The target is a NUDIX hydrolase from Coriobacteriia.

Target sequence: ATEQAAGTSGKRTSDAVSIVPITRDGNLVLIREFRYPLNSWVVGLPAGLVEPGEDLAVAVDRELREETGYGLRTDIPEGAVELLPQAGHSSTGMSDESVQTVFAQVEKDEAAHPEHGELIEVFTLPLREVPRFLKQNPLPLGTRLQLVLEIFARNAK

Starting minibinder: SKEDLLKDLQSIRESFLKQQAEKLEQLKEAVKNGMDEEKAKAYLEYLIQSVKEFAEAYEELKAYFES

Co-folded model of the target and the binder:
């Protein structure tokens, strides 16, 4: 039987997801996106809106495929996606939208056709090369990605 | 260890805030040198949003490591 219990168990639904995607080989799947306020390309995490009524893991898989051509690993029965706890007080400001950060175990979908045009590029970064990347990268980093990379760099031992 | 990771988070926060202060100084200099007012406002709003996003991510990771 393939009856999928789609029970996310009443987990609070966020307006958006920000994804830290890691392949089996230990590579981060990242994007470069042009940002007009900076007039520059910025390295960041894949991210996107959660559709009304959409399960979070489904949204993560959809956004990954649309932005990067990767998808959630299918060989992990209970959790290619790990949610970070949300800090409620810091979600206010420029936007009232809540963002769910997740770690995702991913694999390339050879049939995927990413939908983003010339303003988004996809690349991979081996975790072992994160310290070198932080020293040598000339582009601004998205703030969530910067924090994630700094943690990986300090725990690469 | 969780304790080492939490100390790393604090150090990263301090470094991030220093970077934001430097970016703000760069913005002030650009404005003095004739940067377009609309672009300056958009960039300032971007800096403010970046601080808010960082604070949010910081608290998320801190809670994750404490759990």
């Amino acid at each position: 039987a393939t009856e999928q219990a789609a029970g996310t168990s009443g987990k609070r639904t966020s307006d958006a997801v920000s994804i830290v995607p890691i392949t089996r080989d230990g590579n981060l799947v990242l994007i470069r996106e042009f940002r007009y306020p900076l007039n520059s390309w910025v390295v960041g995490l894949p991210a996107g809106l959660v559709e009304p009524g959409e399960d979070l893991a489904v949204a993560v898989d959809r956004e990954l495929r649309e932005e990067t051509g990767y998808g959630l690993r299918t060989d992990i029965p209970e959790g290619a996606v790990e949610l970070l706890p949300q800090a409620g007080h810091s979600s206010t400001g420029m936007s009232d939208e809540s963002v769910q950060t997740v770690f995702a175990q991913v694999e390339k979908d050879e049939a995927a056709h990413p939908e983003h045009g010339e303003l988004i590029e996809v690349f991979t970064l081996p975790l072992r090369e994160v310290p070198r990347f932080l020293k040598q990268n000339p582009l601004p980093l998205g703030t969530r990605l910067q924090l994630v990379l700094e943690i990986f760099a300090r725990n690469a031992k | 260890s969780k304790e080492d990771l939490l100390k790393d988070l604090q150090s990263i926060r301090e470094s991030f805030l220093k970077q934001q202060a430097e970016k703000l100084e760069q913005l002030k200099e650009a404005v003095k040198n004739g940067m377009d007012e609309e672009k300056a406002k958009a960039y300032l709003e971007y800096l403010i949003q970046s601080v808010k996003e960082f604070a949010e991510a910081y608290e998320e990771l801190k809670a994750y490591f404490e759990s």

Nothing here is measured in a lab: the structures are computed, and every outcome is a call made from those predictions.

## Round 1: E60->W

The substitution E60->W replaces an acid on the binder's second helix with a bulky aromatic. The model cannot place the starting design reliably on the target, so E60 has no known partners. The E60->W variant is predicted to bind the target worse. Its placement is also uncertain, so no contact explains the loss, and E60 stays.

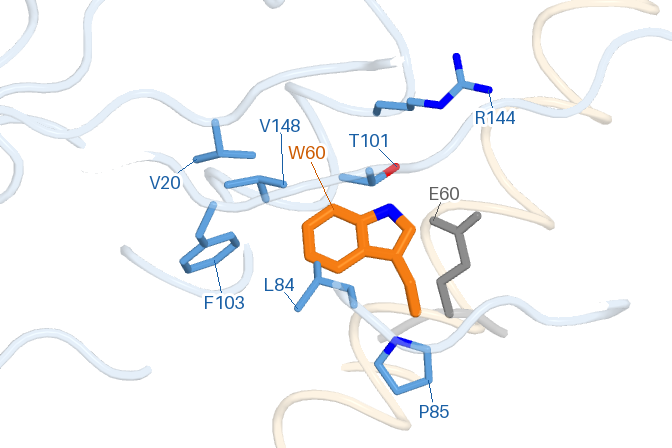
E60->W, with the old side chain in gray, the new one in orange and target residues, including L84, T101 and R144, in blue. Dashes in these pictures mark polar contacts in a single prediction; the text goes by what most predictions agree on, which may be fewer bonds.

## Round 2: S50->Y + E60->K

This pair enlarges a small polar residue and reverses a charge, at two second-helix positions with no established contacts. In terms of predicted binding, S50->Y + E60->K makes the binder inferior to the best design so far. The docking remains unsettled, and neither substitution can be blamed alone.

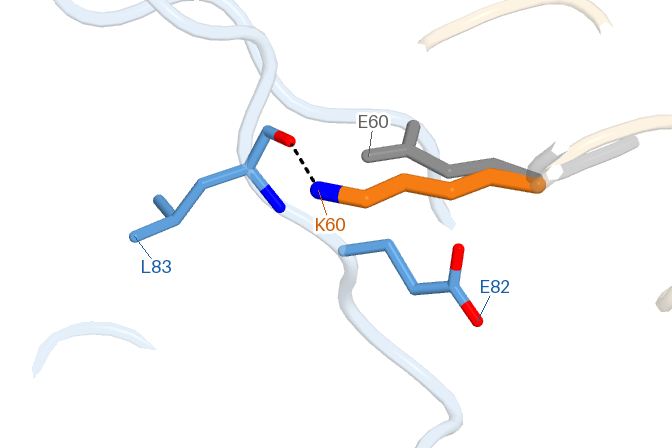
E60->K with target E82 and L83, the old binder superimposed on the new pose.

## Round 3: A42->L + Y64->I

Aliphatic side chains replace a methyl group and an aromatic ring on the second helix, neither with a known partner. Per the model, A42->L + Y64->I probably impairs recognition of the target. No dependable complex emerges to show why, and the pair is dropped.

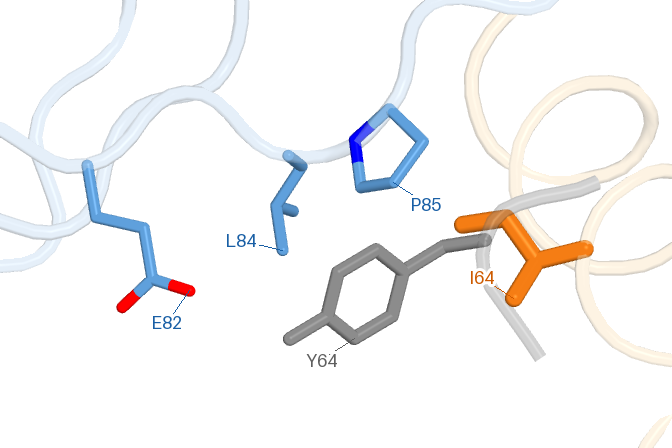
Y64->I with target E82, L84 and P85.

## Round 4: Q49->L

A hydrophobe replaces a polar amide midway along the second helix, where contacts are undefined. Q49->L is predicted to roughly preserve affinity. The added nonpolar surface does not settle the binder onto a site, and Q49 stays.

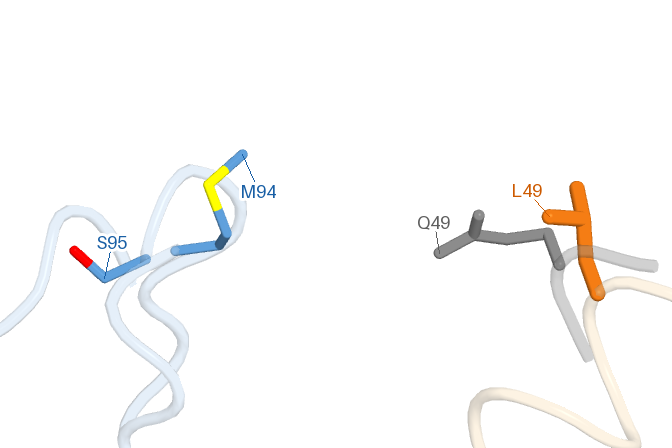
Q49->L with target M94 and S95.

## Round 5: E45->M + E60->Q

Two second-helix acids, neither with assigned partners, become neutral. The model suggests that E45->M + E60->Q leaves affinity about where it was, and the pair is not kept. A tie between two uncertainly placed designs says little about whether these charges matter in a formed interface.

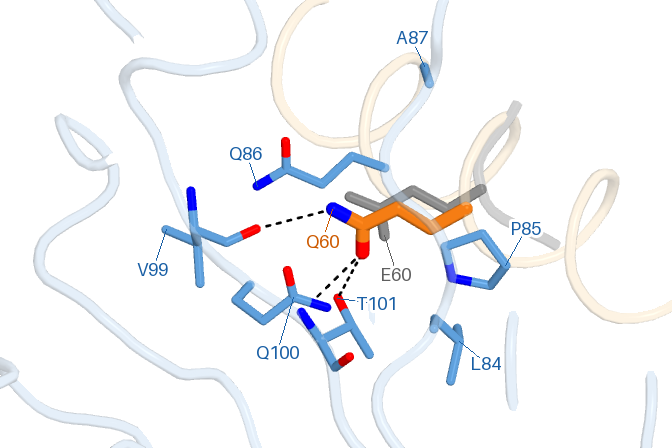
E60->Q with target residues including L84, A87 and T101.

## Round 6: Q19->R + E53->D

Here the first helix gains a positive charge and an acid on the second is shortened; what either original residue touches is unclear. Relative to the best design so far, Q19->R + E53->D weakens the predicted association. The variant has no trustworthy placement either, leaving the cause open.

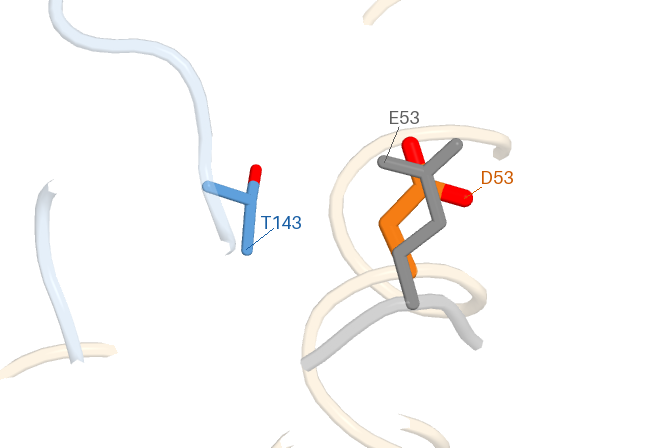
E53->D with target T143.

## Round 7: E45->R + A57->E

On the second helix, again without known contacts, one charge is reversed and another introduced. The E45->R + A57->E variant is expected to bind the target worse. Charged groups are costly to bury without a partner, but we have no reliable structure to show whether that happens here.

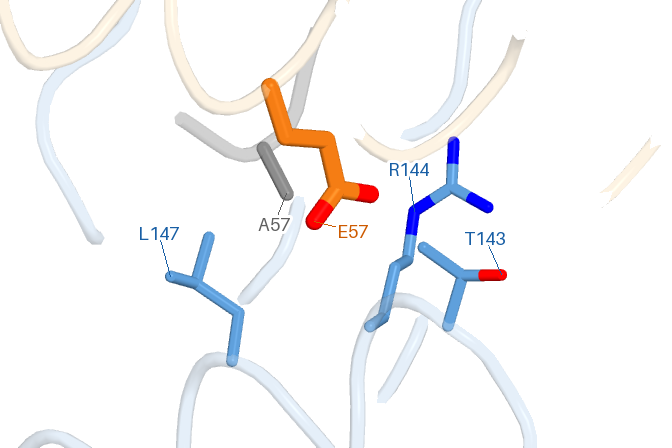
A57->E with target T143, R144 and L147.

## Round 8: L5->A + Y46->F

This round trims a first-helix leucine and removes the hydroxyl from a second-helix tyrosine, both with unresolved roles. For modelled binding, L5->A + Y46->F is on par with the best design so far. The binder's position is still in doubt, and neither substitution is retained.

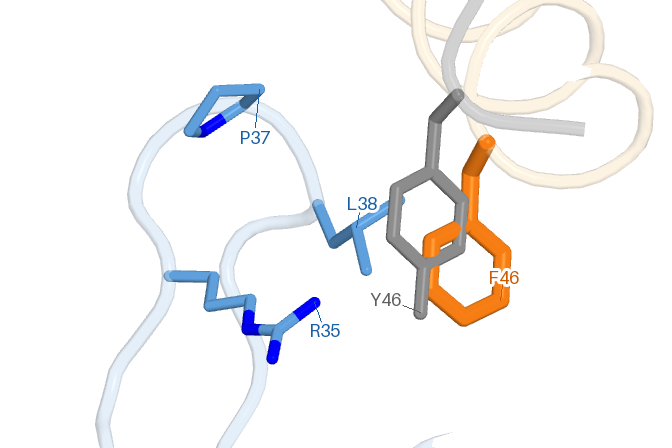
Y46->F with target R35, P37 and L38.

## Round 9: A63->E

Near the end of the second helix, an alanine with no identified partner becomes an acid. Per the model, A63->E probably leaves recognition of the target much as it is. The extra charge yields no clear binding mode, so A63 stays.

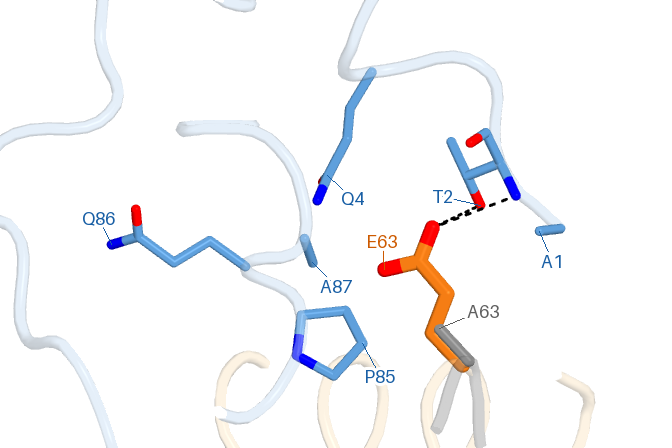
A63->E with target residues including P85, Q86 and A87.

## Round 10: S11->E + Y58->V

The first helix gains an acid and the second loses a ring, at positions whose contacts are unknown. S11->E + Y58->V comes out as roughly neutral for predicted affinity. The complex remains ill defined, and the pair is set aside.

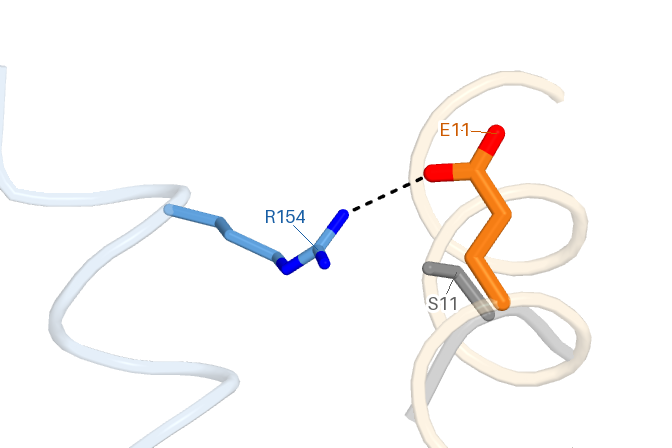
S11->E with target R154.

## Round 11: S50->L + Y64->T

A serine becomes larger and hydrophobic while a tyrosine becomes small and branched, both on the second helix and without defined partners. The model suggests that S50->L + Y64->T lowers affinity. There is no firm structure to interpret, and the starting design remains the best design so far.

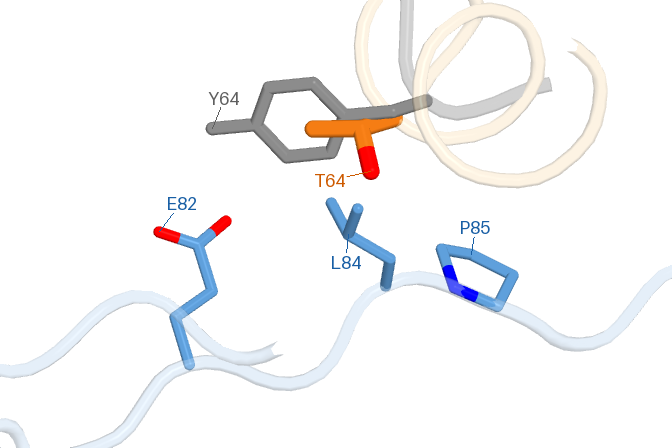
Y64->T with target E82, L84 and P85.

## Round 12: L61->F

This substitution keeps a second-helix position hydrophobic but makes it larger and aromatic. The contacts of L61 are unknown. Relative to the best design so far, L61->F greatly strengthens the predicted association, and it is carried forward.

The binder now has a well-defined position. F61 rests against target L84, F103, L147, V148 and I151, a nonpolar patch assembled from a loop, a strand and a helix. A broad, rigid ring probably spans this patch more fully than leucine can, burying enough surface to anchor the helix.

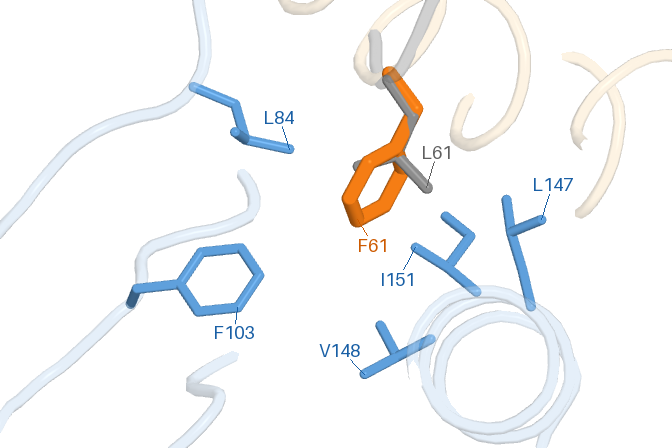
L61->F with target L84, F103, L147, V148 and I151.

## Round 13: Y64->W

Here a larger ring replaces binder Y64, about one helical turn beyond F61. The tyrosine hydrogen-bonds to target E82 and lies against E82, L84 and P85. The Y64->W variant is predicted to bind the target about as well.

W64 gives up E82, keeps L84 and P85, and reaches target F103. Elsewhere, binder S50 gains a hydrogen bond to target T143. The bond to E82 therefore seems replaceable, perhaps because the new contacts compensate. With no clear gain, Y64 stays.

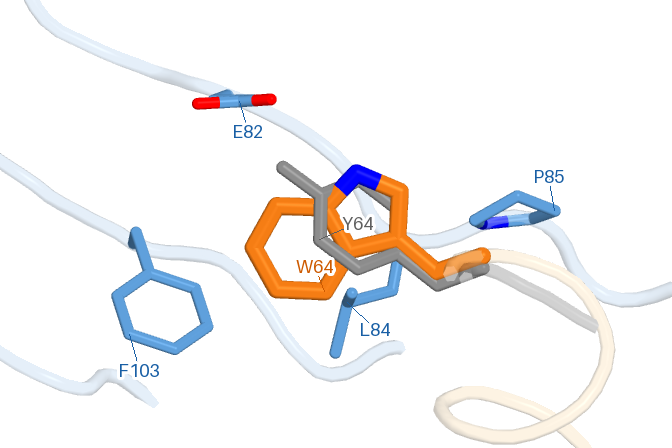
Y64->W with target E82, L84, P85 and F103.

## Round 14: Y64->N

The same tyrosine, with its contacts to target E82, L84 and P85, now becomes a short amide. In terms of predicted binding, Y64->N falls below the best design so far and is dropped.

N64 still touches L84 and P85 but loses E82, and the salt bridge from binder E56 to target R144 disappears. Tryptophan also lacks the E82 bond without penalty, so the likelier cause is the missing aromatic surface. The poorer isoleucine and threonine variants fit this reading, although each carries a second substitution.

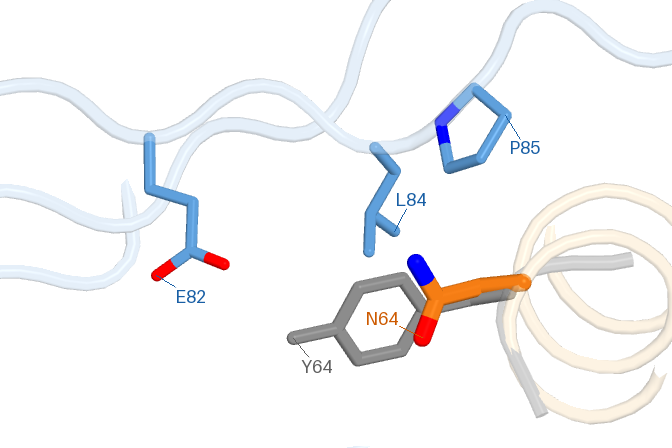
Y64->N with target E82, L84 and P85.

## Round 15: L9->M + E60->N

Binder L9, on the first helix, only grazes target L147 and I151. Binder E60 lies against target L84, forms a salt bridge with R144, and hydrogen-bonds to both the side chain and backbone of T101. Per the model, L9->M + E60->N probably impairs recognition severely, and it is not kept.

M9 meets I151. N60 keeps L84 and bonds to the backbone of target A87, but loses T101 and R144. Binder Y64 gains target F103, while binder S11, I12 and K52 lose their contacts with target R154, L147 and M94, respectively.

A short, neutral amide plausibly cannot replace glutamate's reach and charge, though M9 may share the blame. The neutral but longer Q60 shows no penalty in round 5, so length may matter, but that comparison lacks a settled interface.

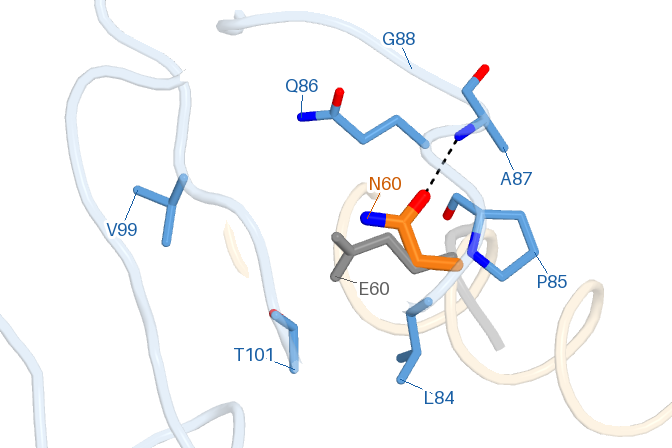
E60->N with target residues including L84, A87 and T101.

## Round 16: A63->Y

Binder A63, whose methyl group sits against P85 in a target loop, becomes a large aromatic. A63->Y is predicted to lower affinity, so alanine stays.

Y63 touches more of the loop, adding Q86 and A87 to P85. More contact need not mean a better fit. The ring may crowd the loop, but the contacts themselves do not explain the loss.

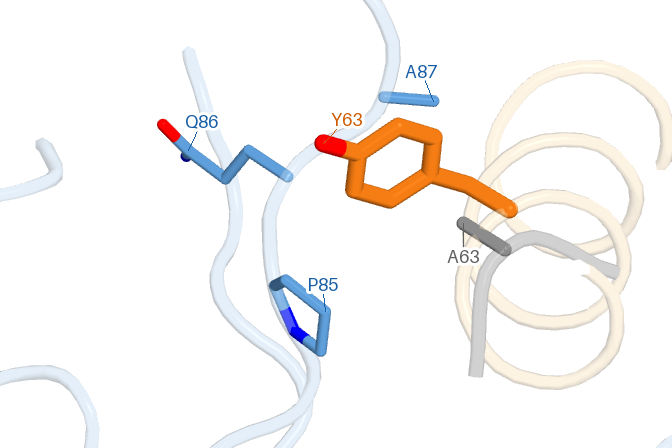
A63->Y with target P85, Q86 and A87.

## Round 17: A40->G + F54->M

Both positions lie on the binder's second helix. A40 has no lasting contact with the target, while F54 presses against target T143 and L147. The model suggests that A40->G + F54->M raises affinity, and both substitutions are carried forward.

G40 also makes no lasting contact, and M54 keeps the same partners. The differences appear elsewhere: binder L9, F16 and A42 now settle against target L147, Q146 and P37, respectively, while binder K52 leaves target M94. Flexible methionine may let the helices seat more closely, or glycine may subtly alter the binder's shape. Neither is tested alone, so the credit belongs to the pair.

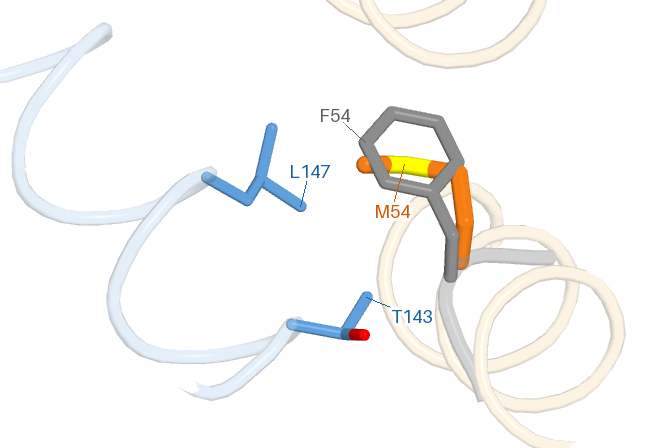
F54->M with target T143 and L147.

## Round 18: F61->A

This substitution cuts binder F61 back to a methyl group, removing the ring that covers target L84, F103, L147, V148 and I151. Relative to the best design so far, F61->A greatly weakens the predicted association, and F61 stays.

A61 merely brushes L147 and I151. Its neighbors suffer too: binder E60 loses its bond to the target T101 backbone, and binder Y64 no longer packs against target E82. Together with round 12, this suggests that the ring both fills the patch and holds nearby side chains in position.

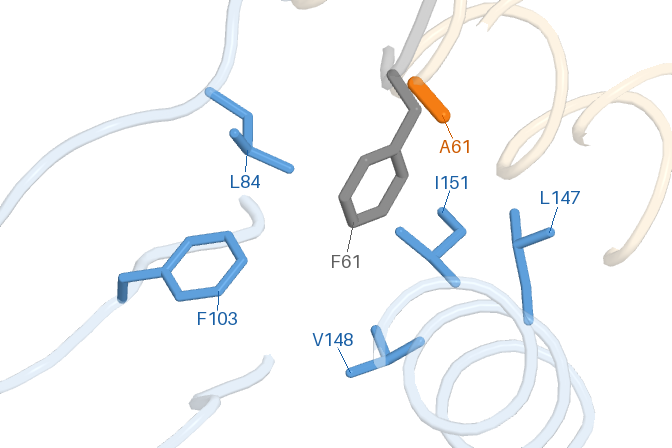
F61->A with target L84, F103, L147, V148 and I151.

## Round 19: Y43->K

A flexible, positively charged side chain replaces binder Y43, a second-helix residue that just skims target L38. The Y43->K variant is expected to bind the target about as well. K43 makes the same glancing contact, so this position probably contributes little to the interface. The substitution is not kept.

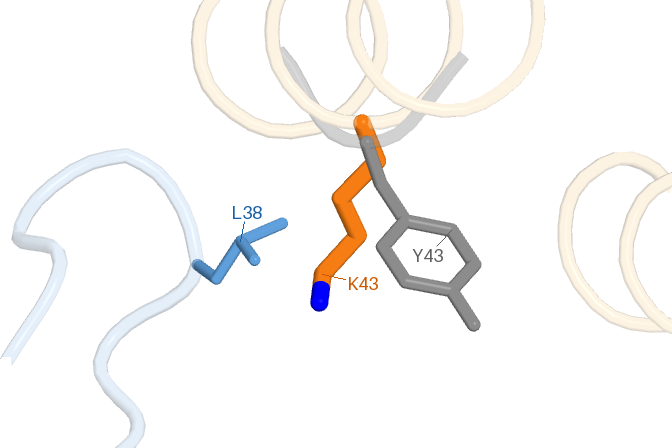
Y43->K with target L38.

## The resulting design

The best design overall comes from round 17 and carries A40->G + F54->M + L61->F. It is predicted to bind far better than the starting design, with a confidently modelled interface.

Final sequence: SKEDLLKDLQSIRESFLKQQAEKLEQLKEAVKNGMDEEKGKAYLEYLIQSVKEMAEAYEEFKAYFES

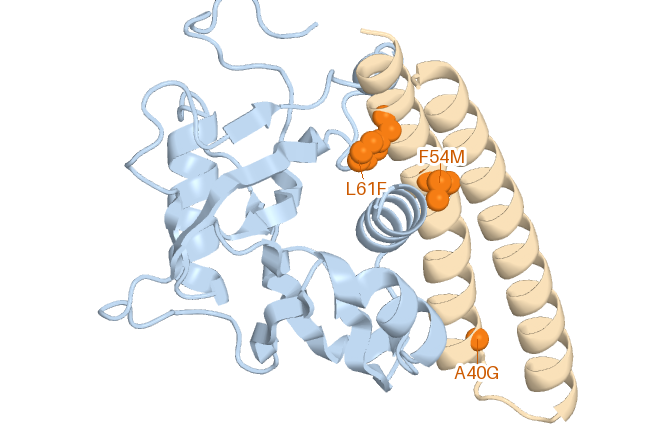
The whole final complex, with the target in pale blue, the binder in pale orange and side chains that differ from the start as orange spheres.

## What this target wants

Above all, the predictions favor an aromatic anchor at binder position 61, covering target L84, F103, L147, V148 and I151. Phenylalanine does far better than leucine or alanine. Position 64 also favors a ring, tyrosine or tryptophan, against target L84 and P85. Beside these, the predictions support glutamate at 60, reaching target T101 and R144, and alanine over tyrosine at 63.

Binder L9, I12, F16, M54 and F65 supply nonpolar cover along the target helix running from T143 to R154, with M54 favored in combination with G40. Around them, binder D8, Q19 and E53 hydrogen-bond to target R154, Q146 and T143, respectively, D8 through a backbone contact. Binder E56 pairs with target R144, despite lying near the like-charged E97, and binder A42 and Y46 meet target P37 and L38. These supporting roles rest mainly on the modelled structure rather than on isolated substitutions.

The predictions argue against shrinking the anchor at 61, putting a small polar residue at 64 or placing tyrosine at 63. Less certainly, they also warn against giving up the long acidic side chain at 60.